The target is a GYD domain-containing protein from an unclassified Rhodoblastus.

Target sequence: MTTFVTLYNFTGQGRRTIKDTVKRAEAAKAAALQSGVKIKEILWLQGQYDIMVITESPDDAAANAFSIALLQMGNLRGQTLRAFTATEMTEILAKVP

Starting binder sequence: GEAELRRQDQPNLRRMERMLRKRPGDRRARRLAKRARAALEAGDFQKFYALAVVFLAHVKANQ

In silico complex, binder last:
């Protein structure tokens, strides 16, 4: 299982249709599952970013395809970060001389 | 509003149908596009959005 954190901002289209943001998130959760991706958390933010999403997937190609598909809908732009759990980080640190 | 949402959805459906024409043997893409069109005709924009995302993800993953 691989964890990602994606930070989004609304595009102009996304802002003009802001009243739909929760419904779009619900639809995205359903679409993610059909694409082999689990959305673990969605939070709307005050600050530099508008939305944070945490996902898990066993298939990095499927996760990438889903992320691109979501951006192609035109409501969001964002950047995806590969995230490491404490367990994963402990394993990484064991390899440091 | 709903009128603005439908305006955004029609171009997305047209793009999906163009992509489908280049994939004659892709039965899953055909079924997804058919369901997406039905959802749009029914005014179910949330269902349309989900199906459009699934379609695009499927096509991208299976280039």
């Amino acid at each position: 299982m691989t964890t990602f954190v994606t930070l989004y901002n609304f595009t102009g289209q996304g802002r003009r249709t802001i009243k739909d943001t929760v419904k779009r998130a619900e639809a995205a959760k359903a679409a993610a599952l059909q694409s082999g991706v689990k959305i673990k958390e969605i939070l709307w933010l005050q600050g530099q970013y508008d939305i944070m999403v945490i996902t898990e997937s066993p298939d990095d190609a499927a996760a990438n395809a889903f992320s691109i598909a979501l951006l192609q809908m035109g409501n969001l732009r964002g950047q995806t970060l590969r995230a490491f759990t404490a367990t994963e980080m402990t394993e990484i640190l064991a390899k440091v001389p | 509003g709903e009128a603005e949402l439908r305006r955004q959805d029609q171009p997305n459906l047209r793009r999906m149908e163009r992509m489908l024409r280049k994939r004659p043997g892709d039965r899953r893409a055909r079924r997804l596009a058919k369901r997406a069109r039905a959802a749009l005709e029914a005014g179910d924009f949330q269902k349309f959005y989900a199906l459009a995302v699934v379609f695009l993800a499927h096509v991208k993953a299976n280039q």

All structures here are computed, and each statement about binding is a prediction drawn from a modeled interface rather than a measurement.

The first variant, E4D/V53F, is expected to be a much weaker binder than the starting design, which remains the reference. In that design, binder Glu4 forms a salt bridge with target Arg16, and Val53, in the binder's third helix, nestles among target Ala31, Phe66, Leu70 and Met73. The variant cannot be placed reliably on the target. Aspartate may fall short of the arginine, or the phenyl ring may overfill the hydrophobic site.

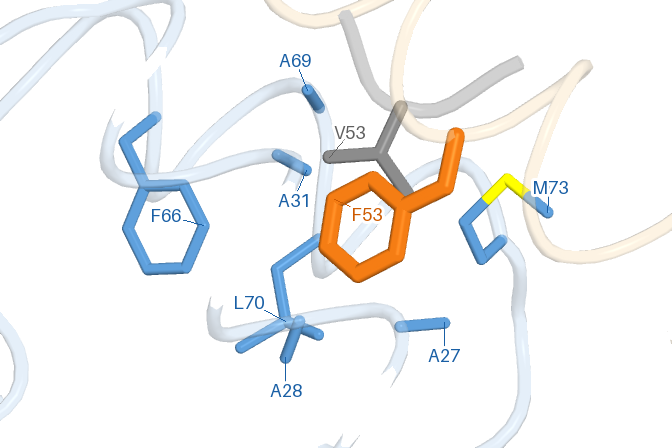
V53F beside target Ala31, Phe66, Leu70 and Met73, with the old side chain in gray, the new one in orange and target residues in blue. In every panel, a dashed line is a polar contact in that particular model; the text goes by what most predictions agree on, which may be fewer bonds.

Y49M sharply reduces predicted binding. Binder Tyr49, also in the third helix, lies against target Arg24, Ala27, Leu70 and Met73, and with methionine there no dependable binding mode emerges. A flexible chain probably cannot replace the broad, rigid face of the ring.

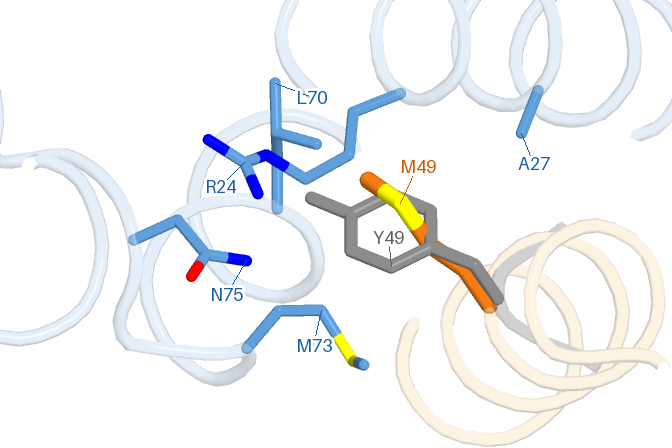
Y49M with target Arg24, Ala27, Leu70 and Met73.

A50I improves predicted binding and becomes the reference. Binder Ala50 touches only target Ala27, whereas isoleucine also reaches Ala30 and Ala31. These small side chains leave an open, nonpolar stretch of target helix that a larger branched residue plausibly covers better. The gain comes even though binder Leu5 loosens from target Thr17 and Asp20.

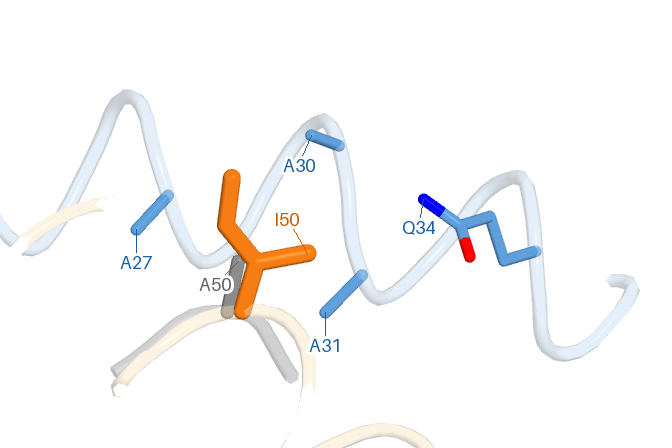
A50I next to target Ala27, Ala30 and Ala31.

R15Q/A52Y is predicted to destabilize the complex severely. In the reference, Arg15 of the binder's first helix hydrogen-bonds to the backbone of target Gln72, and binder Ala52 rests on target Met73. The variant's position on the target is uncertain, so the lost arginine cannot be separated from possible crowding by tyrosine.

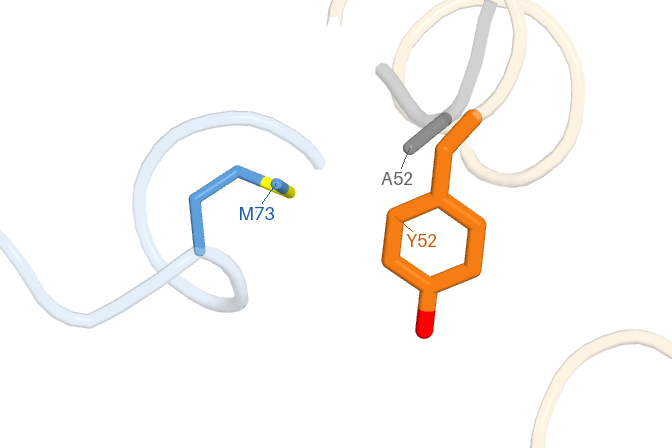
A52Y near target Met73.

V54A/L56R also underperforms badly in silico, with no trustworthy model of the complex. Binder Val54 normally contacts target Ala31 and Gln34, and binder Leu56 covers target Ala69. One substitution trims away nonpolar surface and the other brings a charge to it, so either could be responsible.

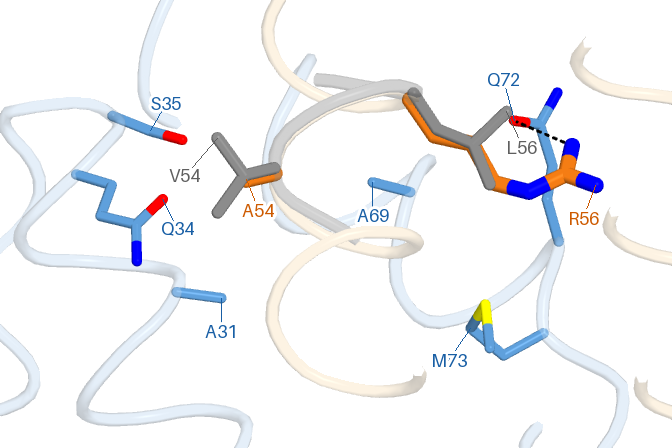
V54A and L56R with target Ala31, Gln34, Ala69 and Gln72.

R28T/V53F is expected to hurt greatly and yields no clear docked arrangement. It removes Arg28 of the binder's second helix, which hydrogen-bonds to the backbone of target Gln34. Both variants containing Phe53 fare very poorly, suggesting that the ring is too bulky, although neither tests it alone.

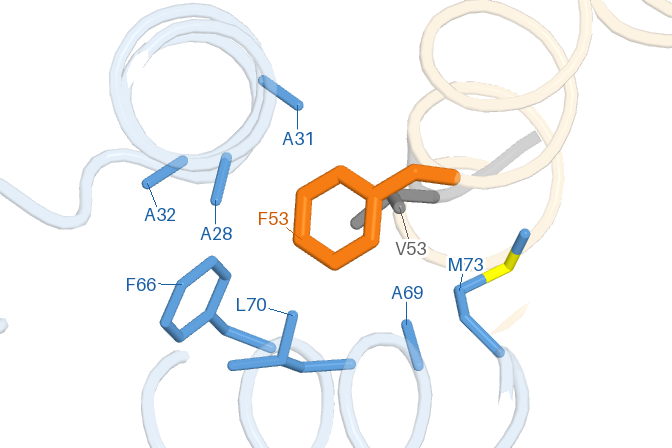
V53F among target Ala31, Phe66, Leu70 and Met73.

With L5N/A52E, predicted binding falls steeply. Binder Leu5 only grazes target Thr17 and Asp20, while Asn5 makes a hydrogen bond to Asp20. Binder Glu52 keeps the contact with target Met73, and binder Ala57 gains one with target Phe66. These contacts do not account for the drop, though holding a carboxylate against methionine may carry a desolvation cost.

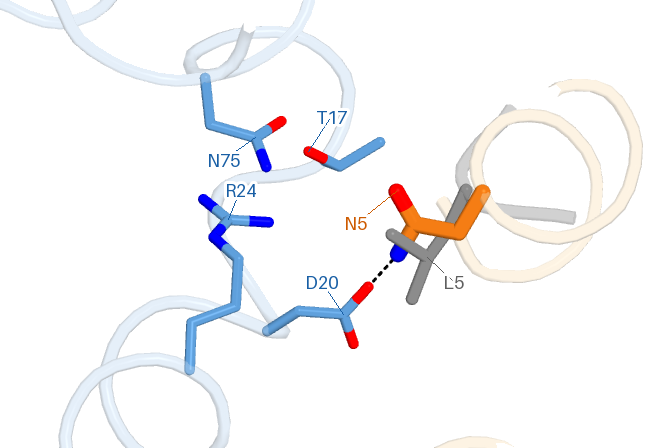
L5N near target Thr17 and Asp20.

L56M/A57D is expected to be a far weaker binder, and its placement is unresolved. Methionine replaces the binder leucine that covers target Ala69. Binder Ala57 sits just at the edge of contact with target Ser35, Ala65, Phe66 and Ala69, a largely nonpolar setting where aspartate would probably find no partner for its charge.

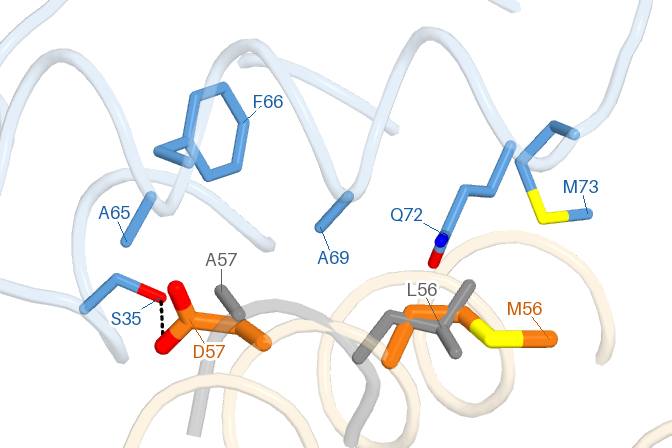
L56M and A57D with target Ser35, Ala65, Phe66 and Ala69.

G1S/A57R likewise reduces predicted binding heavily, leaving no credible bound structure. Gly1, at the binder's tip, only brushes target Arg16, Thr17 and Asp20. Position 57 seems the likelier cause, since variants with either charge there do very badly, but each includes a second substitution.

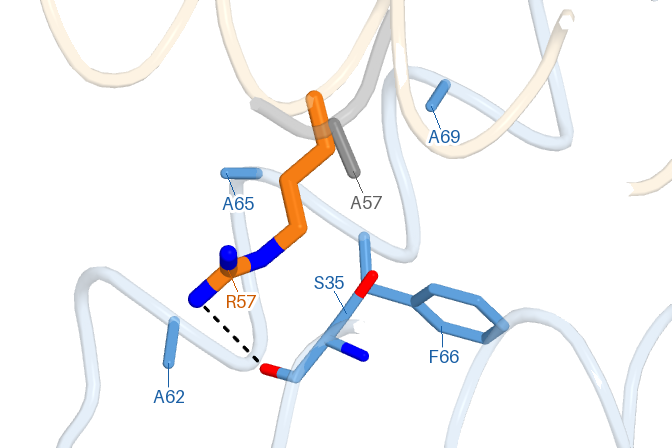
A57R facing target Ser35, Ala65, Phe66 and Ala69.

R15E/L56I leaves predicted binding about the same, so the A50I design stays the reference. Binder Glu15 gives up the arginine's hold on target Gln72. Binder Ile56 keeps target Ala69 and adds Gln72, and binder Gln8 gains a hydrogen bond to target Gln13. Either the Arg15 bond matters little or these gains offset its loss.

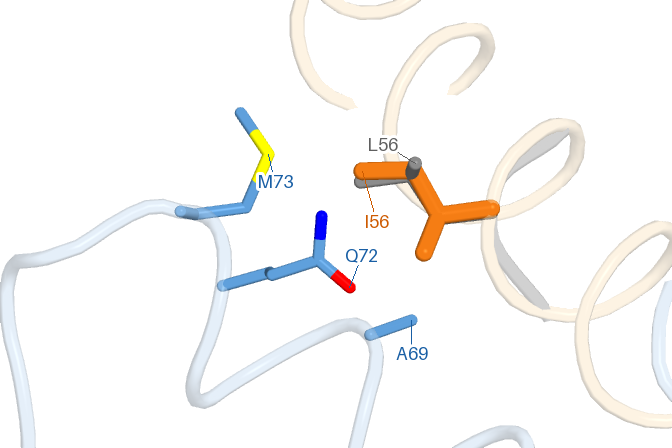
L56I beside target Ala69 and Gln72.

E4I/A52N performs on a par with the reference in silico and is not kept. Binder Ile4 makes no lasting contact, forfeiting the salt bridge to target Arg16 and the packing against Thr17. Binder Asn52 still touches target Met73. The salt bridge thus appears dispensable, and position 52 seems to accept a modest, neutral polar residue.

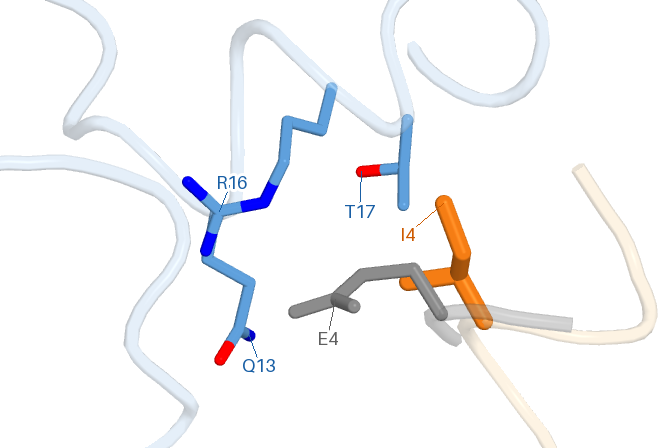
E4I near target Gln13, Arg16 and Thr17.

Q46D is expected to hurt. Gln46, early in the binder's third helix, hydrogen-bonds to the backbone of target Lys23. Aspartate still touches that lysine but loses the bond, probably because it is shorter and cannot donate a hydrogen bond. Nearby target Glu26 may also repel it. Renewed contact between binder Leu5 and target Asp20 does not make up the loss.

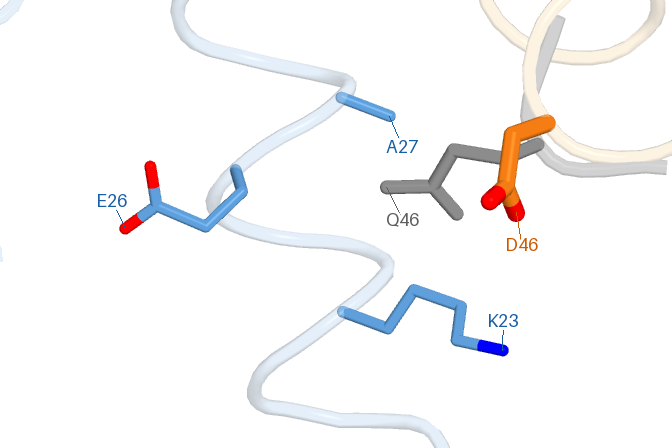
Q46D with target Lys23, Glu26 and Ala27.

For Y49L/A52E, predicted binding is drastically reduced and no convincing complex forms in the model. The variant removes the binder's tyrosine from target Arg24, Ala27 and Met73 and again brings glutamate next to Met73. The result fits a need for the ring at position 49, but Glu52 has already appeared in another very poor variant and may share the blame.

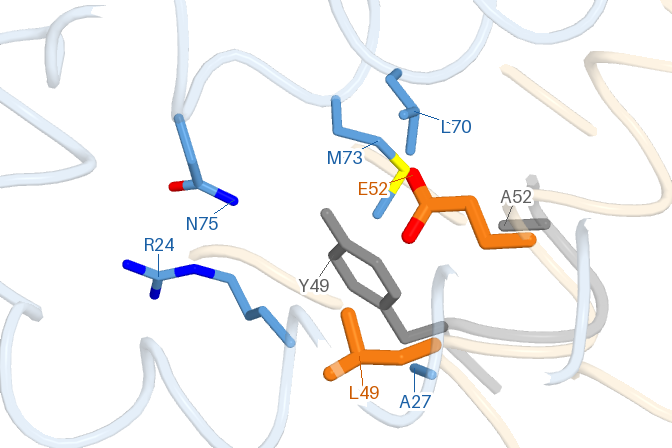
Y49L and A52E with target Arg24, Ala27, Leu70 and Met73.

D9Y/A61R outperforms the reference in silico and replaces it, with Ile50 retained. In the binder's first helix, Asp9 has no persistent contact, whereas Tyr9 reaches target Met73. Near the end of the third helix, binder Ala61 merely skims target Ala65, but Arg61 forms a salt bridge with target Asp59 and lies along target Ala61 and Ala62. Added nonpolar cover and a complementary charge are both plausible contributors.

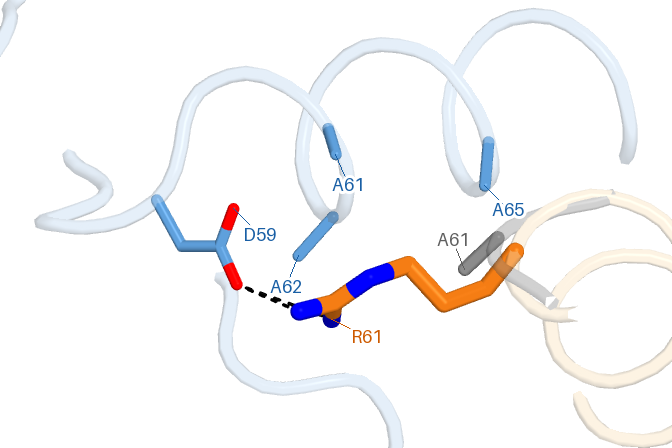
The binder's A61R with target Asp59, Ala61, Ala62 and Ala65.

K22R makes no appreciable difference to predicted binding and is set aside. Neither lysine nor arginine at this position in the binder's first helix engages the target consistently. Binder Gln46 picks up a contact with target Ala27, without evident benefit.

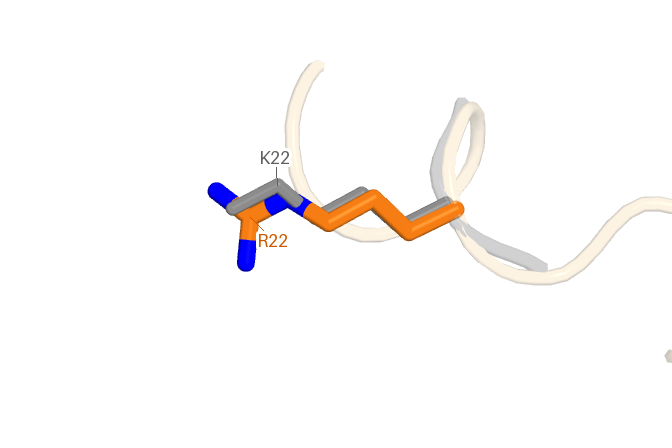
K22R, with no target residue close enough to be drawn.

F48Y/K60A is predicted to stabilize the complex, and both substitutions join the reference. Binder residue 48 makes only glancing contact with target Met73 as either phenylalanine or tyrosine. Binder Lys60 lies against target Ala65 and Ile68, while Ala60 keeps just Ala65, and binder Leu56 now reaches target Gln72. Removing a long, charged chain from a nonpolar surface may let the helix settle more closely, though the new tyrosine could also contribute.

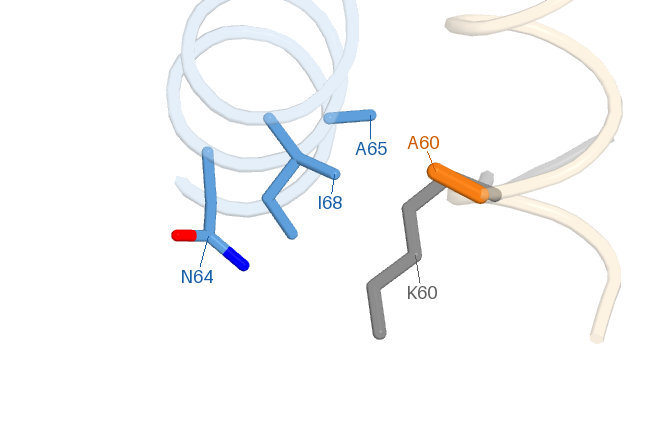
K60A near target Ala65 and Ile68.

Y9L/L56N is expected to be a much weaker binder. Binder Tyr9, by now only lightly touching target Arg24 and Met73, gives way to a leucine with no sustained contact. Binder Asn56 retains target Ala69 and Gln72 and adds a hydrogen bond to the Ala69 backbone. Meanwhile, binder Glu4 loses its salt bridge to target Arg16, and both it and Leu5 leave target Thr17. The new bond apparently cannot compensate for a less hydrophobic position 56, a looser first helix, or both.

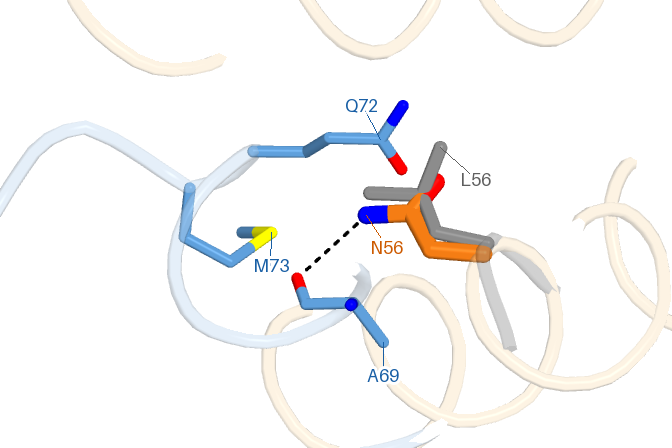
L56N beside target Ala69, Gln72 and Met73.

With L5H/V53L, predicted binding is essentially unchanged, and the reference stands. Binder His5 hydrogen-bonds to target Asp20 but lacks the leucine's contact with Thr17. Binder Leu53 keeps the valine's partners and adds target Ala28 and Ala69. Binder Ala57 meets target Phe66, while the salt bridge from binder Glu4 to target Arg16 disappears. The site around position 53 seems to have room for leucine, but the wider contact brings no net gain in this pairing.

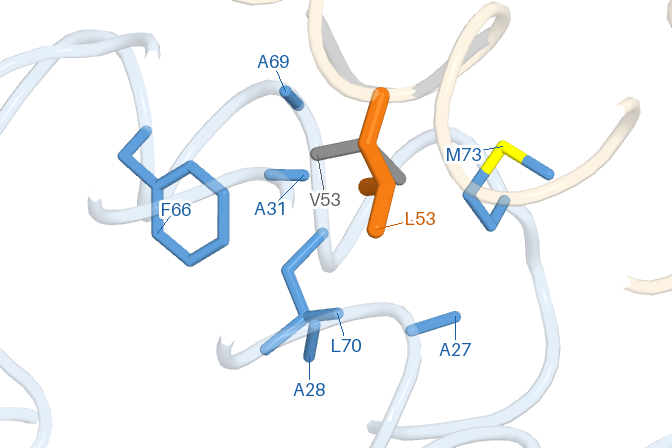
V53L among target Ala28, Ala31, Phe66, Ala69, Leu70 and Met73.

The best design overall is D9Y/F48Y/A50I/K60A/A61R, which is expected to be a much stronger binder than the starting design and has a confidently modeled interface.

Final binder sequence: GEAELRRQYQPNLRRMERMLRKRPGDRRARRLAKRARAALEAGDFQKYYILAVVFLAHVARNQ

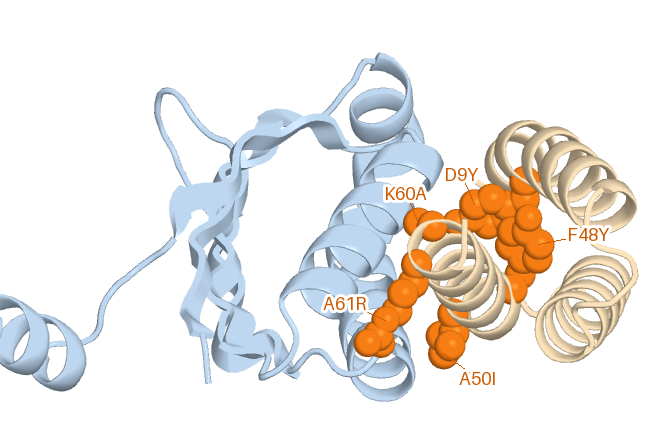
The final complex, with the target in pale blue, the binder in pale orange and the side chains that differ from the start as orange spheres.

For this target, the predictions favor a binder helix that lays well-fitted hydrophobic side chains across target Ala27, Ala30, Ala31, Phe66, Ala69, Leu70 and Met73. The clearest preferences, each isolated by a single substitution, are tyrosine over methionine at binder position 49, isoleucine over alanine at 50, and glutamine over aspartate at 46, where it bonds to the backbone of target Lys23. Paired substitutions suggest valine or leucine at 53, valine at 54, leucine or isoleucine at 56, and small, uncharged residues at 52 and 57.

Around that core, the predictions favor binder Arg61, opposite target Asp59, together with Tyr9, and Ala60 together with Tyr48, without showing which member of each pair matters more. The contacts made by binder positions 4, 5 and 15 appear more negotiable. The changes to avoid, judging mostly from paired substitutions, are large rings at 52 or 53, charges at 52, 56 or 57, and exchanging nonpolar packing at 56 for a hydrogen bond.